User: The target is a GIY-YIG domain-containing protein from Pseudomonadota.

Target sequence: MSFFQHVVYKITFPNGKIYVGMDIGNPGHSIRYFGSWDRDLVSRDFTREQLADFTLRKQILFESNDKAEIARMESHFIRELRSNEPAIGYNQTHRGQPIPEPKDQ

Starting minibinder: QDEDEEALDKVIEKYYDKIKKLKKGKVVVIKYYLPSPDGKKRLLEIEITFEDDENGTPWIVITIRRFLQ

Co-folded model of the target and the binder:
């Protein structure tokens, strides 16, 4: 099993909605961290019993050793997948704004 | 939820070596009992595996089960 240092990931919830996030950390951190979605937004869509027996799927969309690239790619996937739209996902509506690339390429 | 996340961090840290040796098609199942304010124990069951999607991208499947009792 390979370990990712920094990743952009997608969570798929049981209702098909998604959440896009990033994990900046040491190798293996992406296994330990489930995500920091808005609990209130998710709980509105599920009963208490469904939340007690809850399957999440996590997919790695992008990996890099460059934290700035990870932040840019997270914003990119939020826009591309539209996960900041309430009908599609659980990202906050203001997320997905482009992050400028560094001038010194 | 904060207690669940903290318990999960402890469980993953404890089983980290087993999890990082996980091969595609194999499963790690971890059962962890949490205390609750009413004195009953709540079971947190975590199942971790790797699958490929249609493009060959690794896919981590994590199941969180909380027994209602």
């Amino acid at each position: 099993m390979s370990f990712f240092q920094h990743v952009v990931y997608k969570i798929t919830f049981p209702n098909g909605k998604i959440y896009v996030g990033m994990d900046i950390g040491n190798p293996g951190h992406s296994i330990r961290y489930f995500g920091s979605w808005d609990r209130d937004l998710v709980s509105r869509d599920f009963t208490r019993e469904q939340l007690a027996d809850f399957t999440l799927r996590k997919q790695i969309l992008f990996e890099s050793n460059d934290k700035a690239e990870i932040a840019r790619m997270e914003s990119h996937f939020i826009r591309e997948l539209r996960s900041n739209e309430p009908a599609i996902g659980y990202n906050q509506t203001h997320r997905g704004q482009p992050i400028p690339e560094p001038k010194d390429q | 939820q904060d207690e669940d996340e903290e318990a999960l961090d402890k469980v993953i840290e404890k089983y980290y070596d087993k999890i990082k040796k996980l091969k595609k098609g194999k499963v790690v199942v971890i059962k962890y009992y949490l205390p609750s304010p009413d004195g009953k124990k709540r079971l947190l069951e975590i199942e971790i595996t790797f699958e490929d999607d249609e493009n060959g991208t690794p896919w981590i499947v994590i199941t969180i089960r909380r027994f209602l009792q």

Advisor: The structures and binding effects here are all predictions from modelled interfaces, not measurements.

User: The first trial mutates the binder's aspartate 2 to alanine and isoleucine 48 to leucine. What happens?

Advisor: Predicted binding is unchanged. The start has no reliable placement on the target, and removing a loop charge while reshaping a side chain in strand 2 doesn't supply one. The start remains the working design.

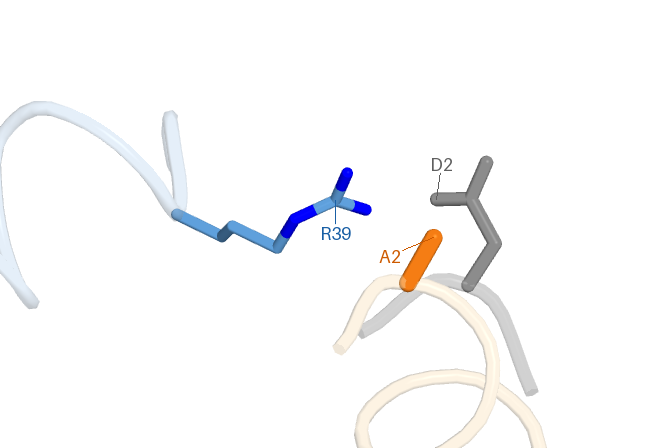
Aspartate 2 to alanine and the target's Arg39, with the old binder overlaid on the new pose; old side chains are gray, new ones orange and target residues blue. Only one of the repeated predictions is pictured each time, with dashes for its possible hydrogen bonds; the text counts only contacts that most of the models share.

User: What about leucine 68 to isoleucine?

Advisor: The modelled interaction stays level. This only moves a branch point at the end of strand 3, and the binder's placement is still uncertain.

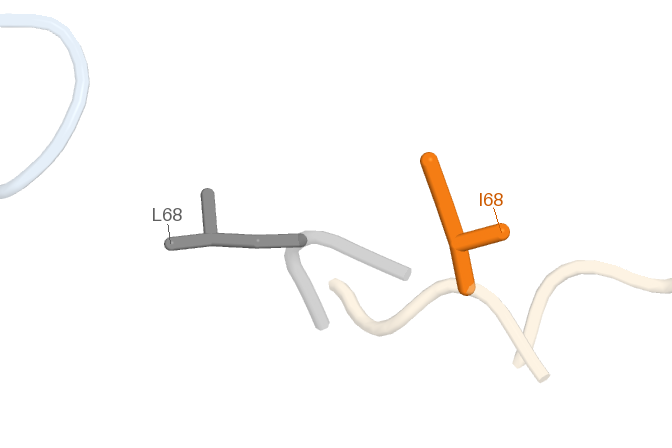
Leucine 68 to isoleucine, old binder overlaid on the new pose, with no target residue near enough to draw.

User: Aspartate 53 to histidine, with isoleucine 62 to leucine?

Advisor: Again, predicted binding is unchanged. Strand 2 loses a negative charge and strand 3 trades similar hydrophobic residues, but no dependable interface emerges.

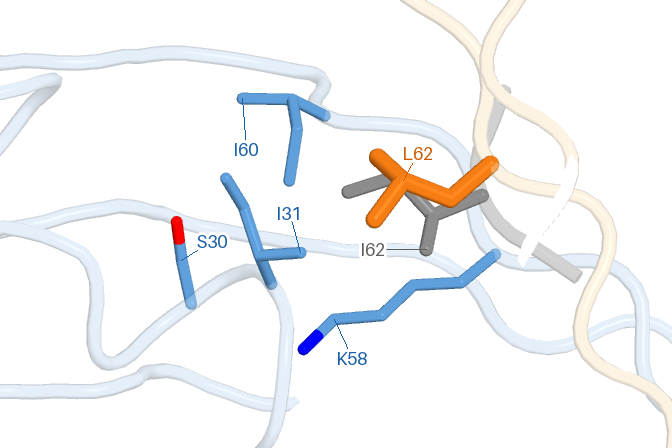
Isoleucine 62 to leucine with the target's Ile31, Lys58 and Ile60, old binder overlaid on the new pose.

User: And leucine 22 to phenylalanine plus isoleucine 64 to tyrosine?

Advisor: They leave predicted binding where it was. Aromatic rings in a loop and in strand 3 offer more surface for packing, yet the binder finds no definite site.

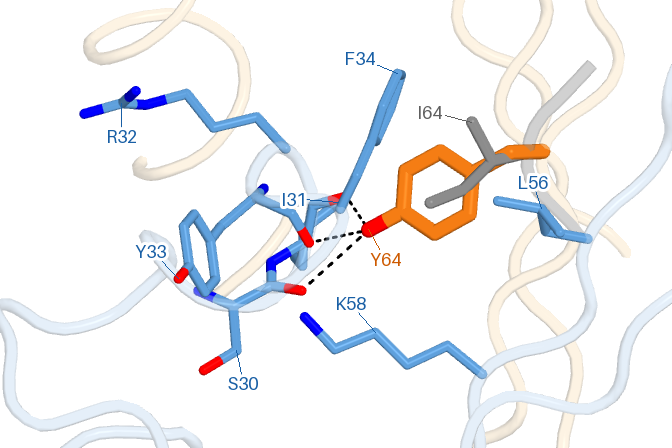
Isoleucine 64 to tyrosine with the target's Ile31, Phe34 and Leu56, old binder overlaid on the new pose.

User: What does aspartate 2 to tyrosine do alongside leucine 68 to isoleucine?

Advisor: The modelled interaction is no stronger or weaker. Both positions lie near the chain ends, and a ring at position 2 settles the pose no better than alanine does.

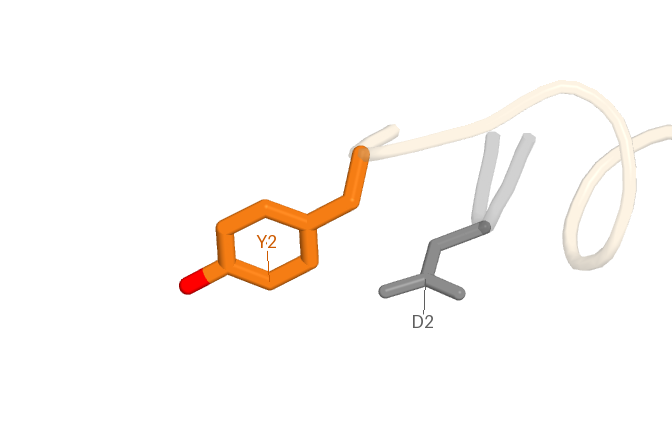
Aspartate 2 to tyrosine, old binder overlaid on the new pose, with no target residue in range.

User: How about isoleucine 12 to leucine and isoleucine 64 to valine?

Advisor: Predicted binding is unchanged. These conservative mutations in the helix and strand 3 leave the docking unresolved, so there are no contacts to compare.

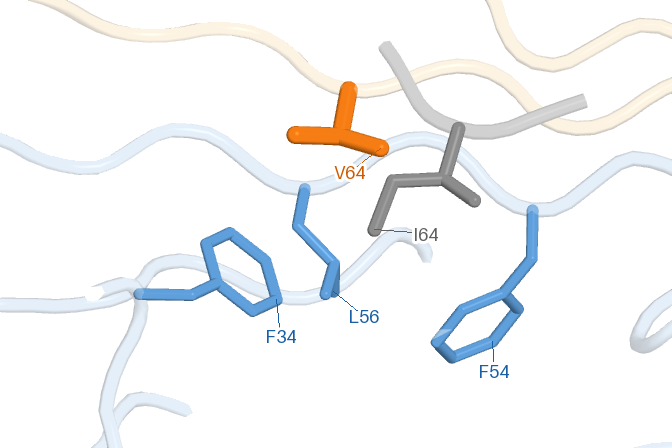
Isoleucine 64 to valine with the target's Phe34, Phe54 and Leu56.

User: Arginine 65 to glutamine?

Advisor: This makes no difference to predicted binding. Strand 3 gives up a positive charge, but without a trustworthy pose that says little about the arginine's value.

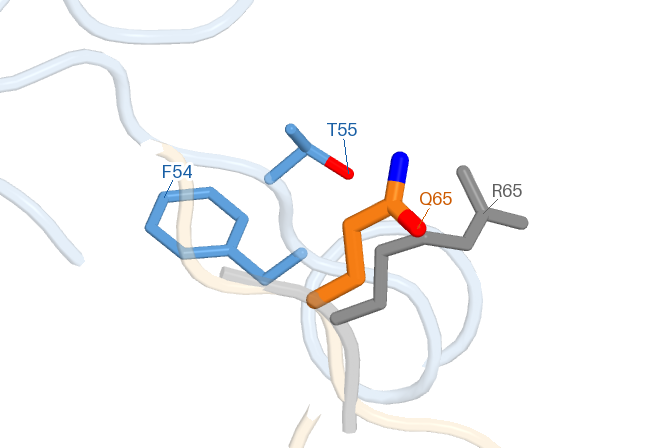
Arginine 65 to glutamine with the target's Phe54 and Thr55, old binder overlaid on the new pose.

User: What follows from aspartate 9 to leucine with phenylalanine 50 to leucine?

Advisor: The modelled interaction holds steady. The helix becomes more hydrophobic and strand 2 loses a ring, with the binder's position still in doubt.

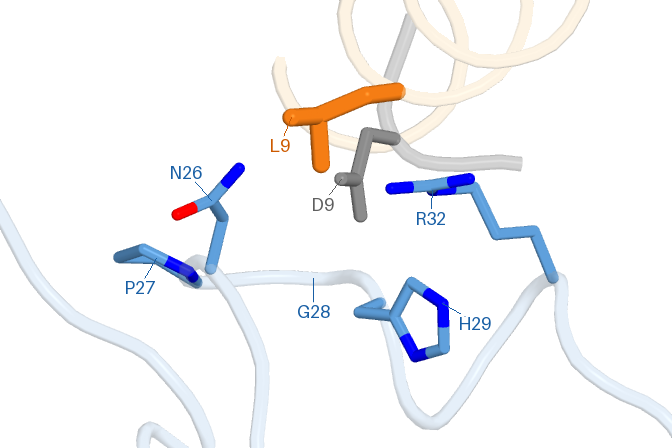
Aspartate 9 to leucine with the target's Pro27, Gly28 and Arg32, old binder overlaid on the new pose.

User: And lysine 31 to arginine?

Advisor: Predicted binding is unchanged. The mutation preserves a positive charge in strand 1 and yields no reliable pose. The working design is still the start.

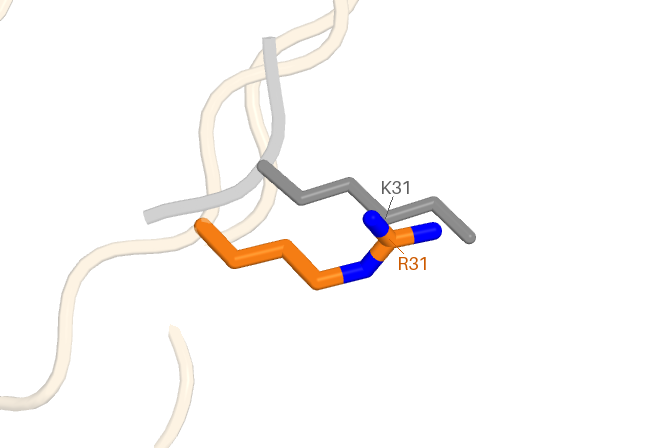
Lysine 31 to arginine, with no target residue close enough to show.

User: What about tryptophan 59 to lysine together with isoleucine 64 to valine?

Advisor: Predicted binding is improved, and a defined pose appears. The binder's Val64 rests against the target's Phe34 and forms a backbone hydrogen bond with the target's Leu56, as expected when strands pair edge to edge. Lys59, also in strand 3, only grazes the target's Ile60 and Leu61.

Val64 doesn't help in its earlier pairing with Leu12, so losing the bulky tryptophan may matter, but that mutation is never tried alone. Both carry forward into the working design.

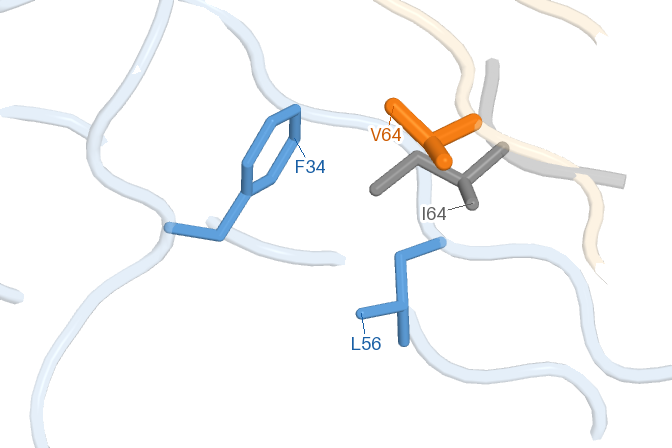
Isoleucine 64 to valine with the target's Phe34 and Leu56, old binder overlaid on the new pose.

User: What does aspartate 9 to glutamate do?

Advisor: The modelled interaction gets stronger. Both residues lie against the target's Arg32, so the contacts don't explain the gain. Glutamate keeps a negative charge near that arginine, reaches farther and generally suits a helix better, which may contribute. Glu9 joins the working design.

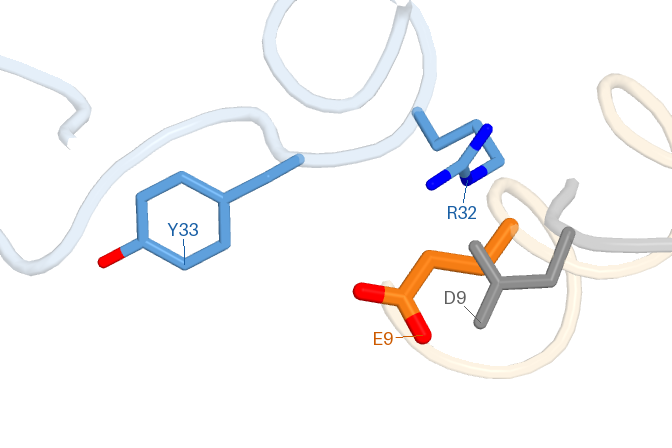
Aspartate 9 to glutamate with the target's Arg32 and Tyr33.

User: And lysine 23 to glutamine with glutamate 51 to aspartate?

Advisor: Predicted binding is sharply reduced, and the pose becomes unreliable. The binder's Lys23 sits in a loop with no lasting target contact, whereas Glu51 in strand 2 makes a salt bridge with the target's Arg57. Aspartate may be too short to maintain it, though the mutations aren't separated. Neither is kept.

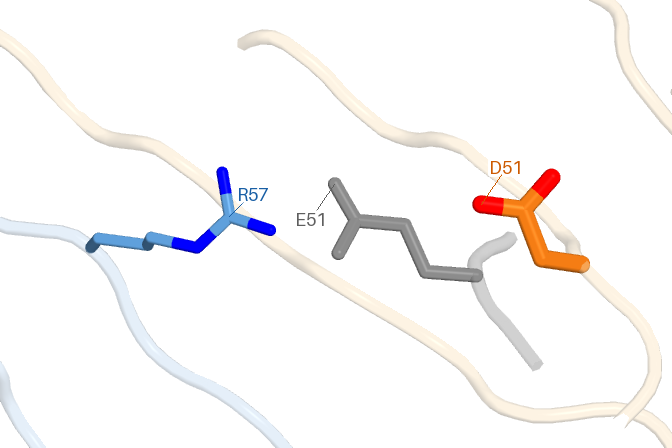
Glutamate 51 to aspartate with the target's Arg57.

User: Next is valine 64 to isoleucine with arginine 65 to lysine. How does that fare?

Advisor: The modelled interaction gets much weaker. Ile64 retains valine's contacts with the target's Phe34 and Leu56. The binder's Arg65, however, has a salt bridge to the target's Asp53, while Lys65 leans on the target's Thr55 instead. A new contact between the binder's Glu5 and the target's Tyr33 doesn't compensate.

The lost bridge is the likelier cause, since lysine has the same charge but lacks arginine's reach and broad hydrogen-bonding tip. The pair is dropped.

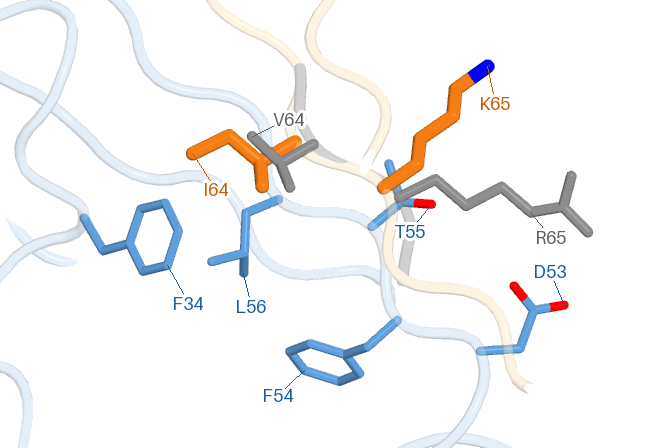
Valine 64 to isoleucine and arginine 65 to lysine with the target's Phe34, Asp53, Thr55 and Leu56.

User: Glutamate 13 to aspartate, plus valine 64 to glutamate?

Advisor: Predicted binding is reduced. Neither residue at helix position 13 touches the target consistently. Glu64 keeps the contacts with the target's Phe34 and Leu56, but the binder's Leu68 loses its backbone hydrogen bond to the target's Ala52. Either mutation could be responsible, and neither carries forward.

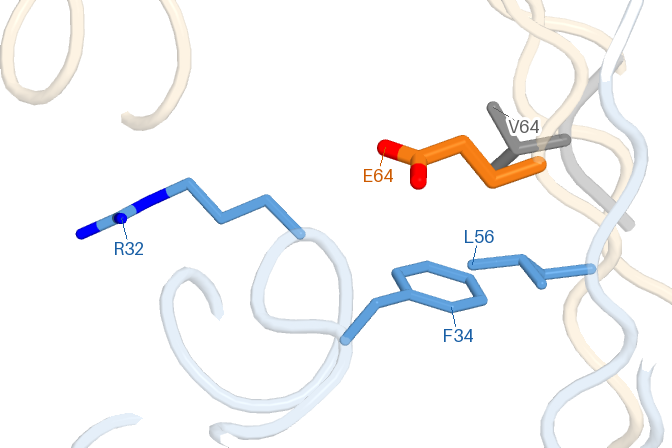
Valine 64 to glutamate with the target's Arg32, Phe34 and Leu56.

User: What about valine 64 to glutamate alone?

Advisor: The modelled interaction is weaker here too, so this mutation is costly by itself. Position 64 keeps its partners, but the binder's Leu8 comes away from the target's Phe34. New contacts from the binder's Tyr16 to the target's Phe3, and from the binder's Ile48 to the target's Ile31, don't offset the change. A carboxylate probably sits poorly against an aromatic ring where valine offers a nonpolar surface. Val64 stays.

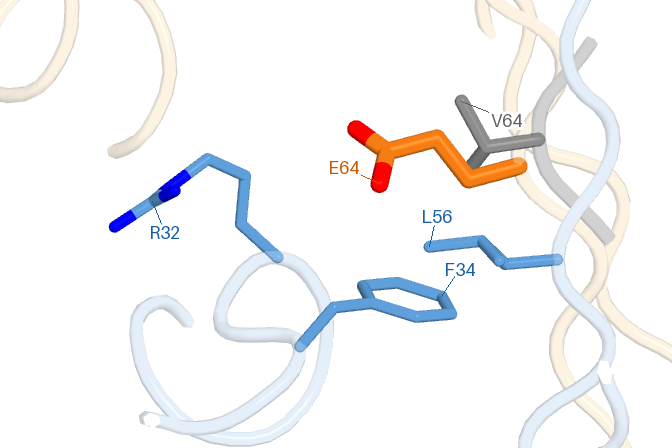
Valine 64 to glutamate beside the target's Arg32, Phe34 and Leu56.

User: And valine 64 to isoleucine with leucine 68 to isoleucine?

Advisor: Predicted binding is unchanged. Ile64 meets the target's Phe34 and Leu56 as valine does, and Ile68 preserves leucine's packing and backbone hydrogen bond with the target's Ala52. Both sites seem to accept a similar hydrophobic residue, which further implicates Lys65 in the earlier large drop. The working design stays as it is.

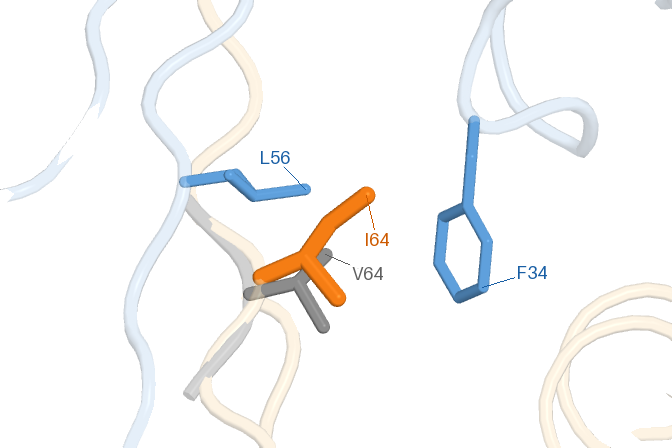
Valine 64 to isoleucine with the target's Phe34 and Leu56.

User: What happens with isoleucine 62 to tyrosine and threonine 63 to valine?

Advisor: Predicted binding is reduced, and the pose moves. The binder's Ile62 normally nestles against the target's Ile31, Phe34 and Lys58, bonding to the Lys58 backbone, while Thr63 only skims the target's Thr55, Leu56 and Arg57. Now Tyr62 faces the target's Arg57 and Gln59, and Val63 takes over the contacts with Phe34 and Lys58. The backbone bond to the target's Ile60 passes from the binder's Ile60 to its Val61, so strand 3 appears to slip by one residue.

The binder's Arg42 gains a hydrogen bond to the target's Ala52 backbone, but the binder's Glu51 loses its salt bridge and Leu8 loses its packing. Tyrosine may be too large for the original site, or valine may invite the slip. Neither is kept.

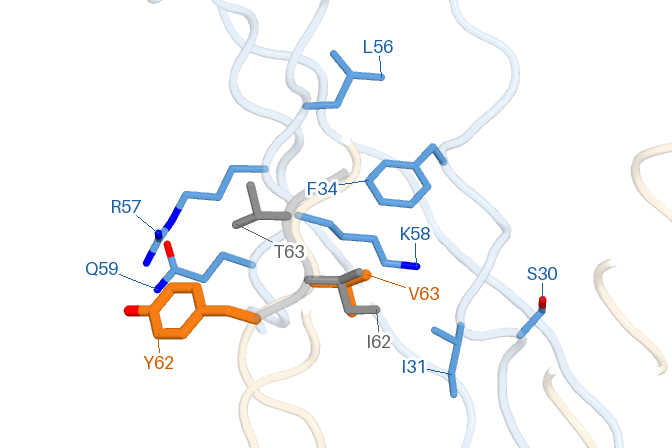
Isoleucine 62 to tyrosine and threonine 63 to valine with the target's Ile31, Phe34, Arg57, Lys58 and Gln59.

User: Tyrosine 16 to tryptophan, with arginine 65 to histidine?

Advisor: The modelled interaction gets weaker. In the binder's helix, Tyr16 touches the target's Gly28, and the larger Trp16 also reaches the target's Phe3 and Ile31. But His65, shorter and mostly neutral, trades the salt bridge with the target's Asp53 for contact with Thr55, as lysine does. That shared loss points to position 65, although tryptophan's own effect is unknown. Both are discarded.

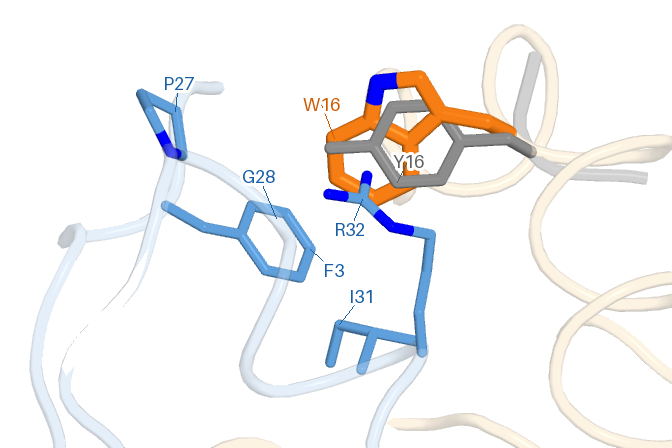
Tyrosine 16 to tryptophan with the target's Phe3, Gly28 and Ile31.

User: How about alanine 7 to valine and isoleucine 12 to leucine?

Advisor: Predicted binding is greatly improved. Position 7 has no persistent target contact either way, and Leu12 lies against the target's Ile31 and Arg32, as isoleucine does. Farther along the binder's helix, Glu13 now meets the target's Arg32 and Tyr16 reaches the target's Ile31. The binder's Ile62 stops packing against the target's Lys58 but keeps the backbone bond.

The helix may be seated more snugly, perhaps because leucine suits helices better than isoleucine, but neither mutation can be credited alone. Leu12 shows no benefit in its earlier trial, when there is no settled pose. Both enter the working design.

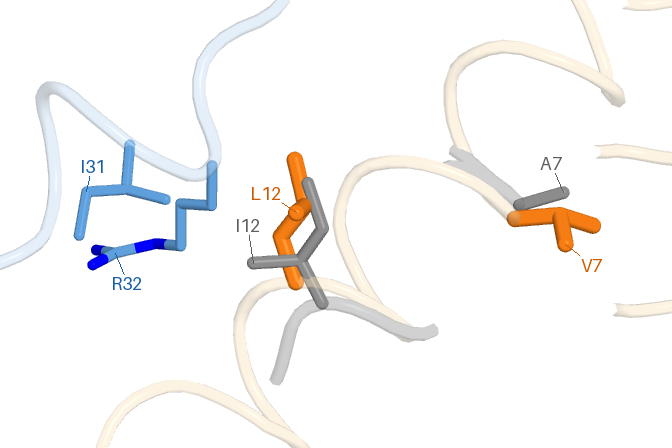
Isoleucine 12 to leucine and alanine 7 to valine with the target's Ile31 and Arg32.

User: Which design is best overall?

Advisor: This last one, with Val7, Glu9, Leu12, Lys59 and Val64. Its modelled interface is well defined, and its predicted binding is much stronger than the start's.

Final sequence: QDEDEEVLEKVLEKYYDKIKKLKKGKVVVIKYYLPSPDGKKRLLEIEITFEDDENGTPKIVITVRRFLQ

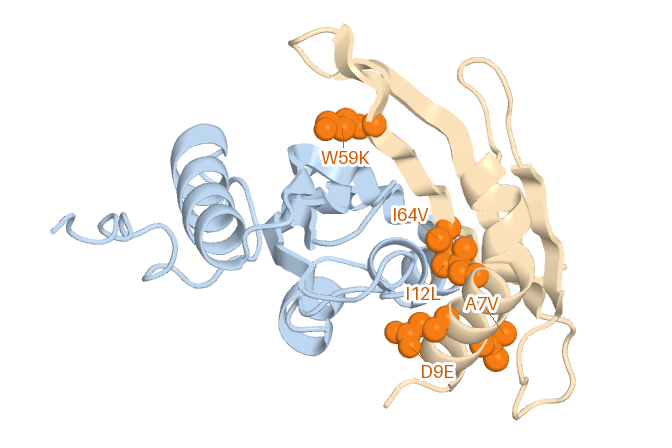
The final complex, with the target pale blue, the binder pale orange and side chains that differ from the start as orange spheres.

User: What does this target want from a binder?

Advisor: The predictions favor a strand paired along the target's exposed strand edge. The binder's Ile60, Ile62, Val64 and Arg66 make backbone hydrogen bonds with the target's Ile60, Lys58, Leu56 and Phe54, respectively.

They also favor hydrophobic cover beside that strand. The target's Phe34 takes the binder's Leu8 and Val64, with isoleucine apparently tolerated at 64. The target's Ile31 takes the binder's Leu12, Tyr16, Ile19 and Ile62, while the target's Phe3 and Phe4 meet the binder's Phe50 and Ile60.

Around this core, long charged side chains are preferred. The binder's Arg65 bridges to the target's Asp53, its Glu51 to the target's Arg57 and its Glu5 to the target's Arg39. Glutamate is favored over aspartate at binder position 9, and the binder's Glu13 lies against the target's Arg32.

The clearest thing to avoid is a negative charge at binder position 64. On the evidence of paired mutations, the predictions also disfavor shorter side chains at 51 and 65, changes at 62 and 63 that shift the strand pairing, and possibly tryptophan at 59.